A tryptophan on one of the target's helices is the most distinctive residue of this site, with leucine, phenylalanine and several charged side chains nearby. The target is an IrrE N-terminal-like domain-containing protein from Bacillales, possibly just one domain of it, and the binder is a nanobody.

Target sequence: MKLSYTPTPLETWISHFYKQLGIKTPEELDEHRIARSLGIHLFYKEIPSMAYEFGRFKSITIDKRLPSLVQREHFYHELCHILRHSGRQLMMPAAFRELQEWDARNFTRYAALPLHMLKNYDYKQPEILDILSEQFKVTPELCSDRLLRIKSKLSCNPIRFIS

Starting nanobody: QVQLQESGGGLVQAGGSLRLSCAASGSSVFPNGVGWYRQAPGKQRELVAHSFDDEDITYADSVKGRFTISRDNAKNTVYLQMNSLKPEDTAVYYCNAADLENIIGIEMYWGQGTQVTVSS

Structure prediction before any mutation:
Amino acid sequence: MKLSYTPTPLETWISHFYKQLGIKTPEELDEHRIARSLGIHLFYKEIPSMAYEFGRFKSITIDKRLPSLVQREHFYHELCHILRHSGRQLMMPAAFRELQEWDARNFTRYAALPLHMLKNYDYKQPEILDILSEQFKVTPELCSDRLLRIKSKLSCNPIRFIS
Amino acid sequence: QVQLQESGGGLVQAGGSLRLSCAASGSSVFPNGVGWYRQAPGKQRELVAHSFDDEDITYADSVKGRFTISRDNAKNTVYLQMNSLKPEDTAVYYCNAADLENIIGIEMYWGQGTQVTVSS
């Protein structure tokens, strides 16, 4: 796929965020490195994944019962809660909690498969999803979802709403 | 800068049906998240139905099986089909749009609301 895709503001921000941390390649997408750079305590436990914040203390707990590729997706999901939802989750009416979870799913697609790392693949090959999954250490399902949403935007008229 | 206008509210007998519409206008982007909330007198605003990219749909338990959210992207319009209406569905219904691509966080837009009154 030759990308004539225009990044969203959030995608652009994520690429800038990674470049400031010196993260340029899929091999450098390391949750321990990211967490350390942000002052986030990272734990792996036999409990559901969660983000926690109290004062200046920030932590992400990843459910270690999950497959390793799913654990990586959970890291990005909880990272979104720290970066974008901190302090507002407890104050948010329950009716709006689903919006934060949708935001976290969207952020996970962008953060796990950052646009600046996607340009040098042959998207016509039949094994592309397995290649991306292996390179980025996330499930082929997430890779497929990311590519479908990029493809959908490429086919959109500039005045159409994105849905 | 999404501007939202609800329509389709009114008075209906219990067991009846209504279809609410929410038209979006303004600058060029209809946000990924659209939905309906309601507020009865003396109560907090509550979720009725919300749709994210047409694939992630959430309904309040009190309306599951009776209400259906849908979207017509060509008309920039979201709908709420309300069937088997009950007096407890009486409320002002508000359209909501949520922009999740904003770097500063979730940005929400609200309509002015449309009254639904269900008589017994």
């Amino acid at each position: 796929m030759k990308l004539s895709y225009t990044p969203t503001p959030l995608e652009t921000w994520i690429s800038h965020f990674y470049k400031q941390l010196g993260i340029k390649t899929p091999e450098e997408l390391d949750e321990h490195r990211i967490a350390r750079s942000l002052g986030i305590h990272l734990f792996y436990k036999e409990i559901p994944s969660m983000a926690y914040e109290f004062g200046r203390f920030k932590s992400i707990t990843i459910d270690k019962r999950l497959p390793s590729l799913v654990q990586r997706e959970h890291f990005y999901h909880e990272l979104c809660h720290i970066l974008r939802h901190s302090g507002r989750q407890l104050m948010m009416p329950a009716a709006f909690r689903e919006l934060q979870e949708w935001d976290a799913r969207n952020f996970t697609r962008y953060a796990a498969l950052p646009l600046h790392m996607l340009k040098n693949y042959d998207y016509k090959q039949p094994e592309i999803l397995d290649i991306l999954s292996e390179q980025f250490k996330v499930t082929p399902e997430l890779c497929s979802d990311r590519l479908l949403r990029i493809k959908s935007k490429l086919s959109c008229n500039p005045i159409r709403f994105i849905s | 800068q999404v501007q939202l206008q609800e329509s389709g509210g009114g008075l209906v007998q219990a067991g009846g049906s209504l279809r609410l519409s929410c038209a979006a206008s303004g600058s060029s982007v209809f946000p990924n998240g659209v939905g309906w909330y309601r507020q009865a007198p003396g109560k907090q605003r509550e979720l009725v139905a919300h749709s994210f990219d047409d694939e992630d749909i959430t309904y309040a338990d009190s309306v599951k099986g009776r209400f259906t959210i849908s979207r017509d992207n060509a008309k920039n319009t979201v709908y709420l089909q309300m069937n088997s209406l009950k007096p407890e569905d009486t409320a002002v219904y508000y359209c909501n749009a949520a922009d999740l691509e904003n770097i500063i966080g979730i940005e929400m837009y609200w309509g002015q609301g449309t009254q639904v009154t269900v008589s017994s």

All structures here are predicted, and every verdict on binding is computed from them rather than measured. Numbering is sequential along each chain, not an antibody scheme. Mutations are always in the binder, and each design is compared with the baseline, the best design so far.

Initially, the binder's CDR2 lies against target Leu99 and Trp102, while framework Tyr37 and Trp110 meet target Phe96. In CDR3, Glu101 hydrogen-bonds to target Thr8, Asn106 and Tyr110, and pairs backbone to backbone with target Leu10.

What does p.Val29Ile do in CDR1?

Result: Predicted affinity is about the same. Neither side chain holds a steady contact with the target, so the extra carbon probably has nothing to bury against. Binder Thr58 loses its contact with target Glu98, and the baseline stays.

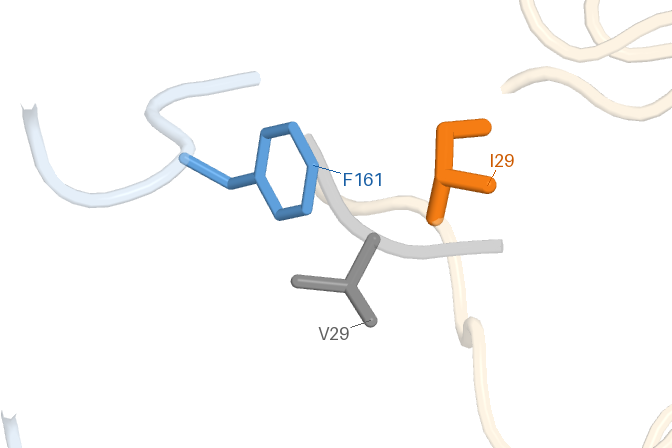
The p.Val29Ile mutation with target Phe161, showing the old side chain in gray, the new in orange and the target in blue. Here and below, any dashes link polar atoms that lie close in one sampled model; a bond that most other predictions lack is treated as absent in the text.

How do p.Ile104Phe and p.Ile106Thr fare together in CDR3?

Result: The design is less likely to bind, by the model, and is dropped. Binder Ile104 only grazes target Arg88, whereas Ile106 rests on target Leu99, Gln100 and Asp103. The variant cannot be placed reliably. Smaller, polar threonine may cover that patch poorly, but either mutation could be responsible.

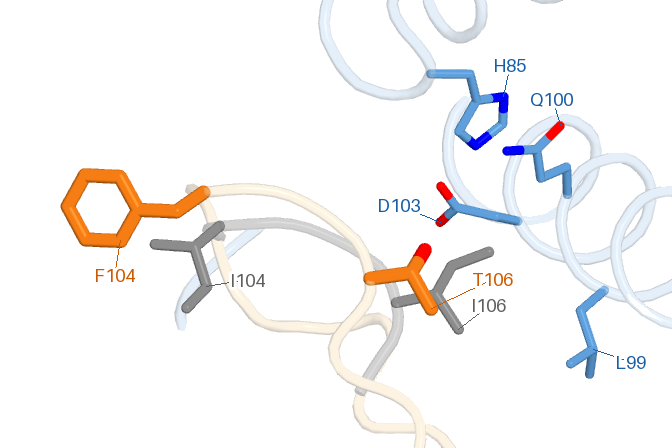
The p.Ile104Phe and p.Ile106Thr mutations with target His85, Leu99, Gln100 and Asp103.

What follows from p.His50Tyr in CDR2?

Result: It comes out ahead in the prediction and becomes the baseline. Both rings lie on target Leu99, and the larger one may cover it better. The contacts alone do not explain the gain: binder Asp53 loses its salt bridge to target Arg149, and binder Thr58 and Met108 leave target Glu98 and Phe96, respectively.

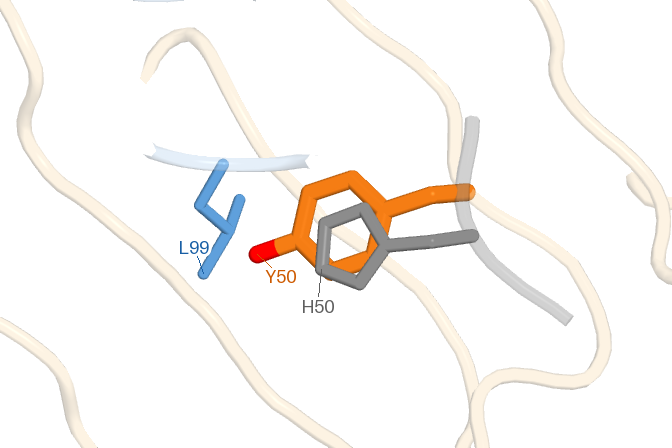
The p.His50Tyr mutation with target Leu99.

What about p.Phe30Ile in CDR1 with p.Tyr109Asp in CDR3?

Result: The pair is computed to be strongly unfavorable and is discarded. Binder Phe30 merely brushes target Arg160, and Tyr109 has no lasting contact, yet the variant has no reliable placement. One or both rings might support the binder's own loops.

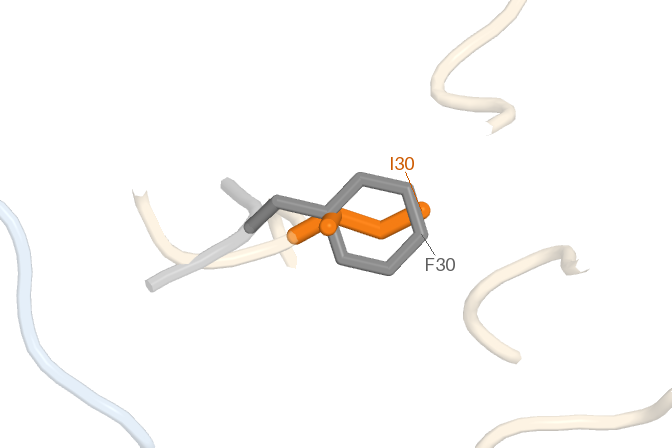
The p.Phe30Ile mutation, with the variant laid onto the earlier pose and no target residue near enough to draw.

How does CDR3 respond to p.Glu101Leu and p.Ile103Trp?

Result: The prediction is roughly level, so the baseline stays. The binder adopts a different pose. Leu101 gives up glutamate's hydrogen bonds and sits on target Pro9. Binder residue 103 leaves target Pro9 and Trp13, and as tryptophan spreads over target Arg84, His85, Phe96, Leu99 and Gln100, hydrogen-bonding to target Asp103. This broad packing may offset the lost polar network.

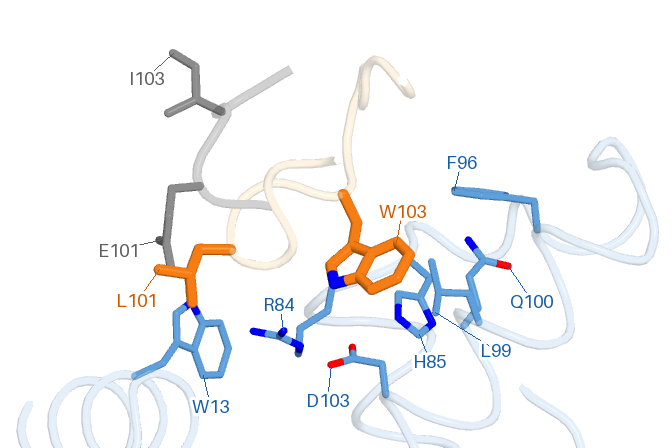
The p.Glu101Leu and p.Ile103Trp mutations with target Trp13, Arg84, Phe96, Leu99 and Asp103, the old binder laid onto the new pose.

What comes of p.Tyr50Met in CDR2 with p.Gly105Glu in CDR3?

Result: Predicted affinity is lower, and neither is kept. Flexible methionine only skims target Leu99, where tyrosine packs, and Glu105 is as marginal to target Arg84 as glycine. Binder Met108 regains target Phe96, while Asp53 leaves target Trp102. Losing the ring is a plausible cause, though the pair leaves this unresolved.

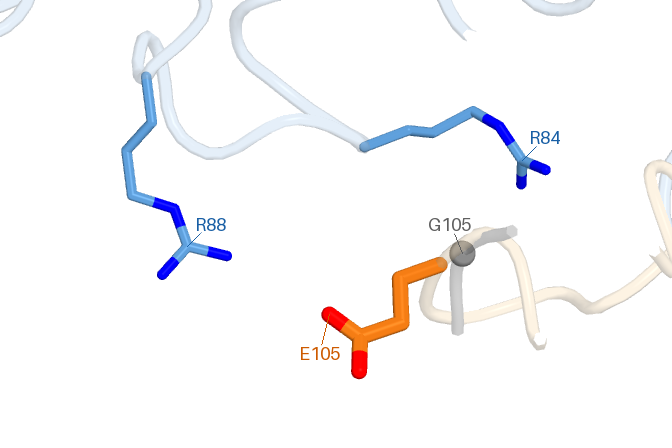
The p.Gly105Glu mutation with target Arg84 and Arg88.

What is the effect of p.Tyr50Phe, which removes only a hydroxyl?

Result: It is expected to reduce affinity, so tyrosine stays. Phenylalanine still rests on target Leu99, and again binder Met108 gains target Phe96 as Asp53 loses target Trp102. The hydroxyl appears to matter, although no hydrogen bond to the target explains why.

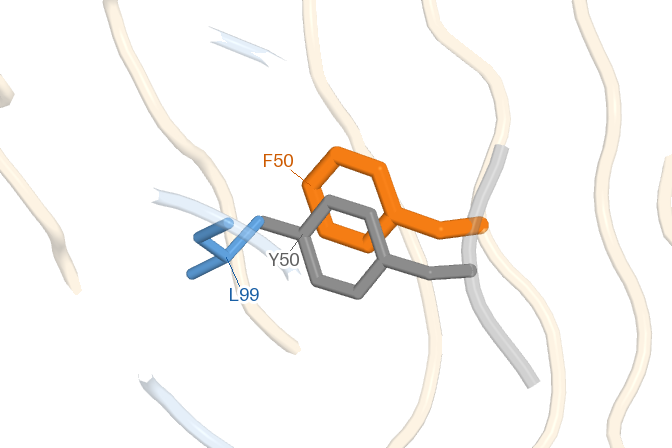
The p.Tyr50Phe mutation with target Leu99.

How does p.Phe52Asp play out in CDR2?

Result: The design comes out behind in the prediction and is set aside. Phenylalanine covers target Leu99 and Trp102. In a shifted pose, aspartate loses the leucine but hydrogen-bonds to the tryptophan, which binder Asp56 ceases to do. Binder Asp52 and Asp54 both form salt bridges with target Arg149, apparently too little compensation for the ring.

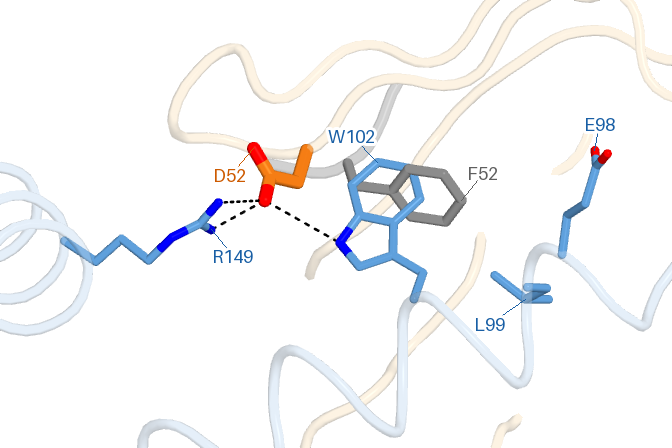
The p.Phe52Asp mutation with target Glu98, Leu99, Trp102 and Arg149.

What happens with p.Glu101Tyr and p.Asn102Trp in CDR3?

Result: By the model, binding is far less likely, and both are rejected. Binder Glu101 supplies the polar network around target Thr8, Asn106 and Tyr110, while the Asn102 backbone bonds to target Arg84. No dependable pose emerges. Since an earlier design replaces Glu101 without a net penalty, the adjacent bulky rings may be part of the problem.

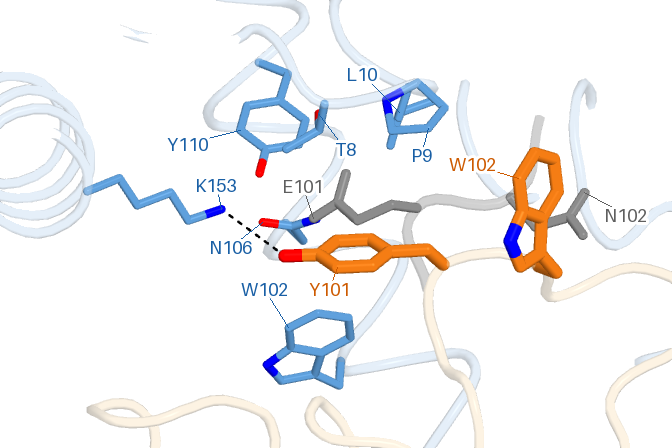
The p.Glu101Tyr and p.Asn102Trp mutations with target Thr8, Leu10, Asn106 and Tyr110.

What does p.Val29Arg change in CDR1?

Result: The computed outcome hardly moves, and valine stays. In this baseline valine touches target Arg160, whereas arginine reaches target Pro9. With isoleucine also neutral, this position seems tolerant.

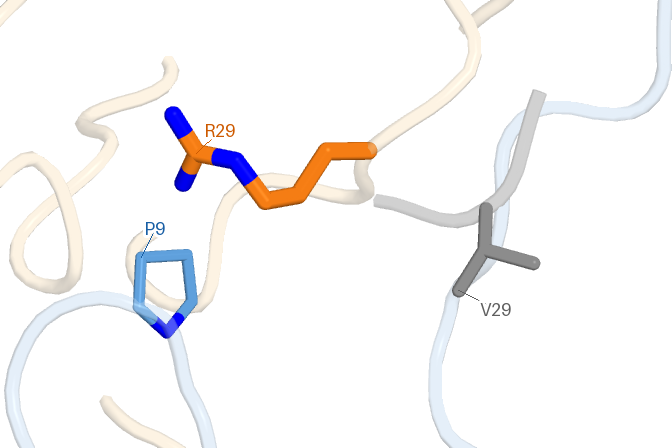
The p.Val29Arg mutation with target Pro9, the old binder laid onto the new pose.

Where does p.Ile103Pro in CDR3 leave the design?

Result: It is expected to enhance affinity and joins Tyr50 in the baseline. Proline preserves the packing on target Pro9 and Trp13 and adds a backbone hydrogen bond to target Arg84. Binder Met108 also regains target Phe96. Proline's ring restricts the backbone and may hold the loop in a suitable shape.

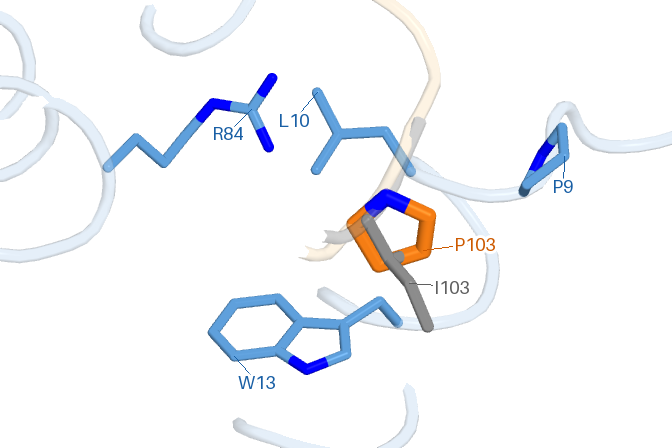
The p.Ile103Pro mutation with target Pro9, Leu10, Trp13 and Arg84.

How does p.Phe52Asp behave on this baseline?

Result: It is computed to be unfavorable and is not retained. Here phenylalanine has no steady target contact, while aspartate touches target Trp102, so the contacts do not account for the loss. The ring might help shape CDR2.

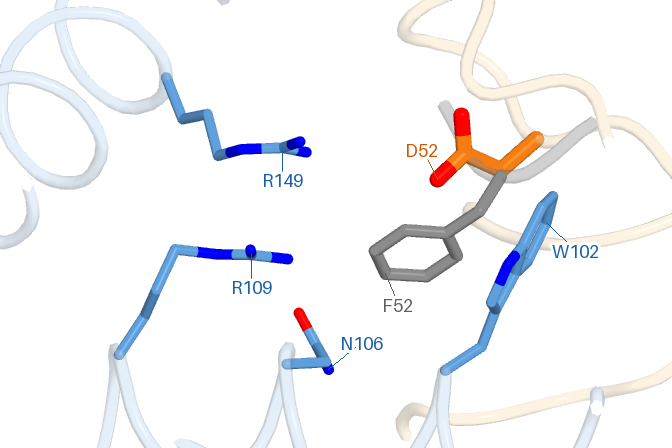
The p.Phe52Asp mutation with target Trp102, Asn106, Arg109 and Arg149.

What if p.Phe52Leu in CDR2 accompanies p.Gly105Asp in CDR3?

Result: The pair falls behind in the prediction, leaving the baseline unchanged. The pose shifts, with leucine just grazing target Trp102 and aspartate, like glycine, scarcely reaching target Arg84. Neither offers a firm contact, and their effects cannot be separated.

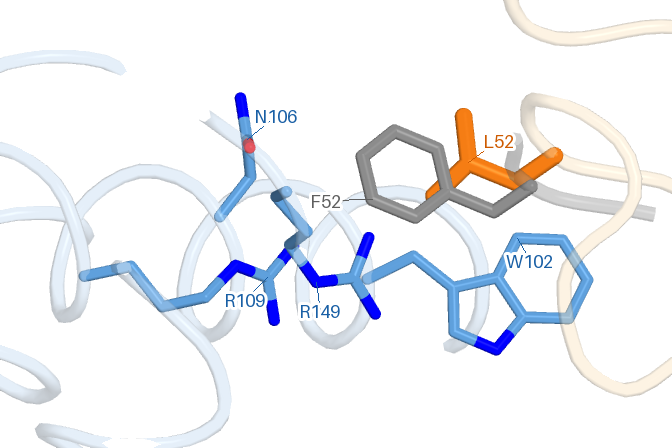
The p.Phe52Leu mutation with target Trp102, Asn106, Arg109 and Arg149.

And if p.Phe52Asp accompanies p.Gly105Asp?

Result: Predicted affinity is much lower, and the baseline holds. Binder Asp52 touches target Trp102 and Asp105 forms a salt bridge with target Arg88, but binder Ile106 loses target Gln100. The drop exceeds that of p.Phe52Asp alone, suggesting that Asp105 adds a cost, perhaps because the loop needs glycine's backbone freedom.

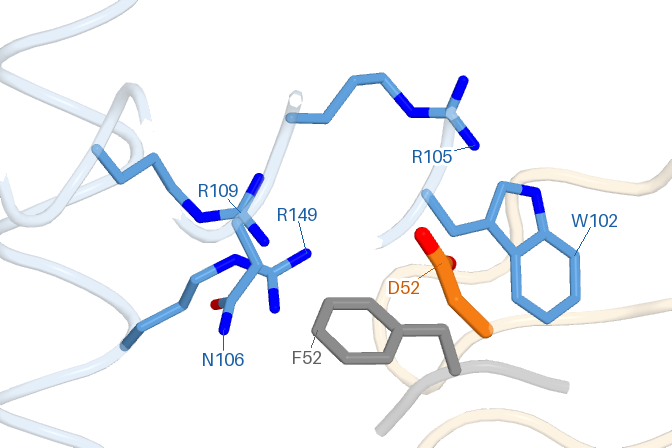
The p.Phe52Asp mutation with target Trp102, Arg105, Arg109 and Arg149.

How do p.Thr58Lys in CDR2 and p.Met108Leu in CDR3 fare?

Result: This design is more likely to bind, by the model, and both carry forward. Lysine packs against target Glu98, which threonine hardly reaches, and brings a complementary charge, though no salt bridge appears. Leucine keeps target Phe96 but gives up methionine's contacts with target Met92 and Leu99, and binder Ala98 also leaves that leucine. Either mutation, or both, could supply the gain.

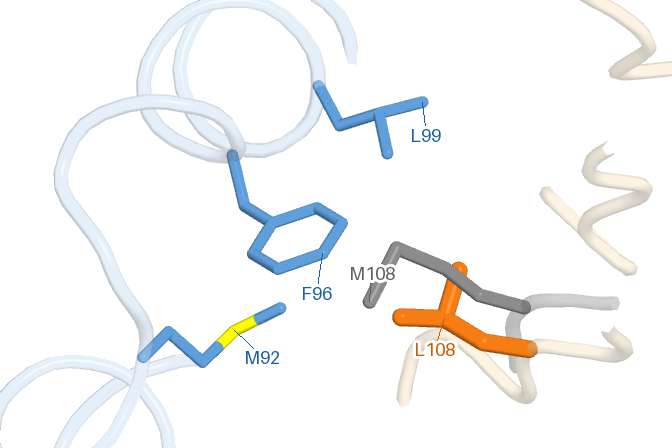
The p.Met108Leu mutation with target Met92, Phe96 and Leu99.

What do p.Ser51Ile and p.Phe52Glu do in CDR2?

Result: They are expected to reduce affinity and are dropped. Isoleucine brushes target Trp102, where serine has no steady contact. Phenylalanine covers target Leu99 and Trp102 in this baseline, but glutamate retains only the tryptophan. As the pose shifts, binder Asp56 loses target Trp102 and Leu47 loses target Glu98. This fits a preference for the ring, though Ile51 may contribute.

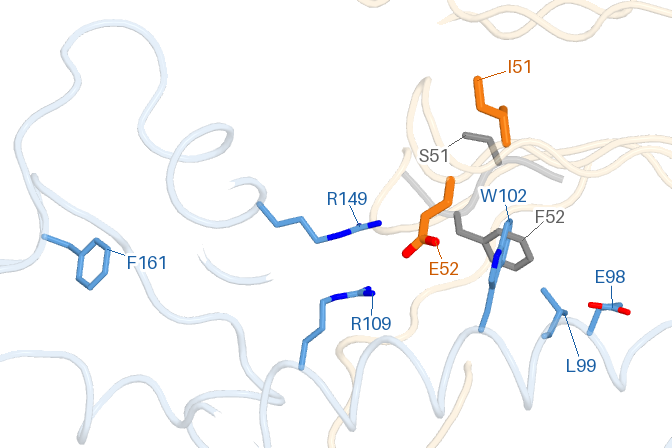
The p.Ser51Ile and p.Phe52Glu mutations with target Glu98, Leu99, Trp102 and Arg149.

What follows from p.Tyr50His in CDR2 with p.Ile106Ser in CDR3?

Result: The design comes out far behind in the prediction and is rejected. Histidine still meets target Leu99, but serine gives up isoleucine's packing on target Gln100 and Asp103 and only skims target Arg84. Binder Lys58 gains a salt bridge to target Glu98, without rescuing the design. Reversing an earlier gain and shrinking residue 106 may both contribute.

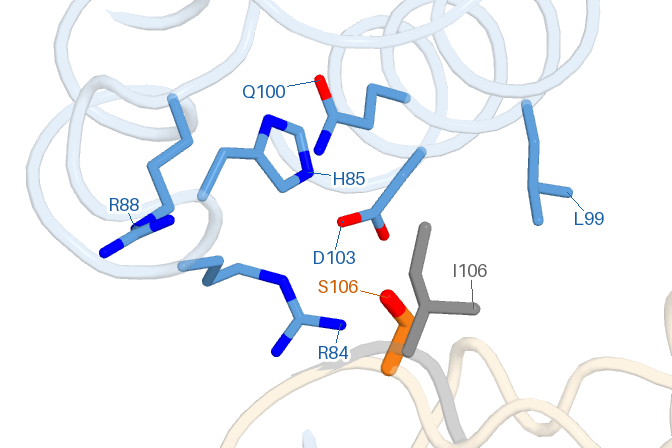
The p.Ile106Ser mutation with target Arg84, Leu99, Gln100 and Asp103.

The best design overall carries p.His50Tyr, p.Thr58Lys, p.Ile103Pro and p.Met108Leu. Its predicted interface is confident, and it is far more likely to bind than the starting nanobody, by the model.

Final sequence: QVQLQESGGGLVQAGGSLRLSCAASGSSVFPNGVGWYRQAPGKQRELVAYSFDDEDIKYADSVKGRFTISRDNAKNTVYLQMNSLKPEDTAVYYCNAADLENPIGIELYWGQGTQVTVSS

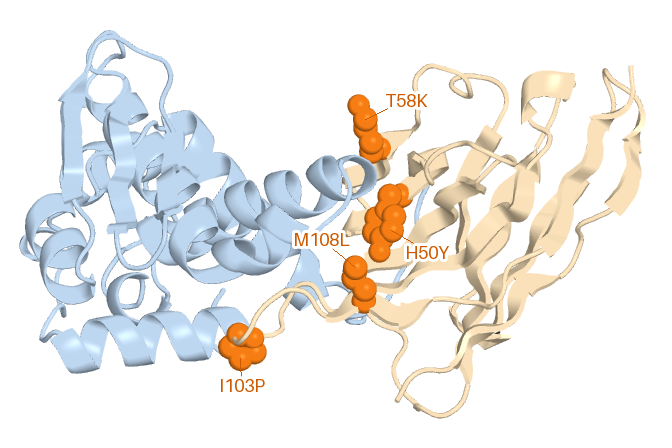
The final complex, with the target pale blue, the binder pale orange and the side chains that differ from the start as orange spheres.

For this target, the predictions favor aromatic cover of its Leu99 and Trp102, with tyrosine at binder position 50 and phenylalanine at 52. Binder Asp53 and Asp56 answer the charge of target Arg149. In CDR3, the favored pose uses Glu101 for hydrogen bonds, proline at 103 against target Pro9 and Trp13, glycine at 105, and isoleucine at 106 against target Gln100 and Asp103. Lys58 beside target Glu98 and Leu108 on target Phe96 are favored as a pair, with binder Tyr37 and Trp110 also covering that phenylalanine.

The predictions argue against acids at binder position 52 and, less certainly because these changes come in pairs, against acids at 105, small polar residues at 106, bulky rings at both 101 and 102, and replacing Phe30 and Tyr109 together. A new salt bridge is no guarantee of higher predicted affinity, particularly when nonpolar packing is lost with it.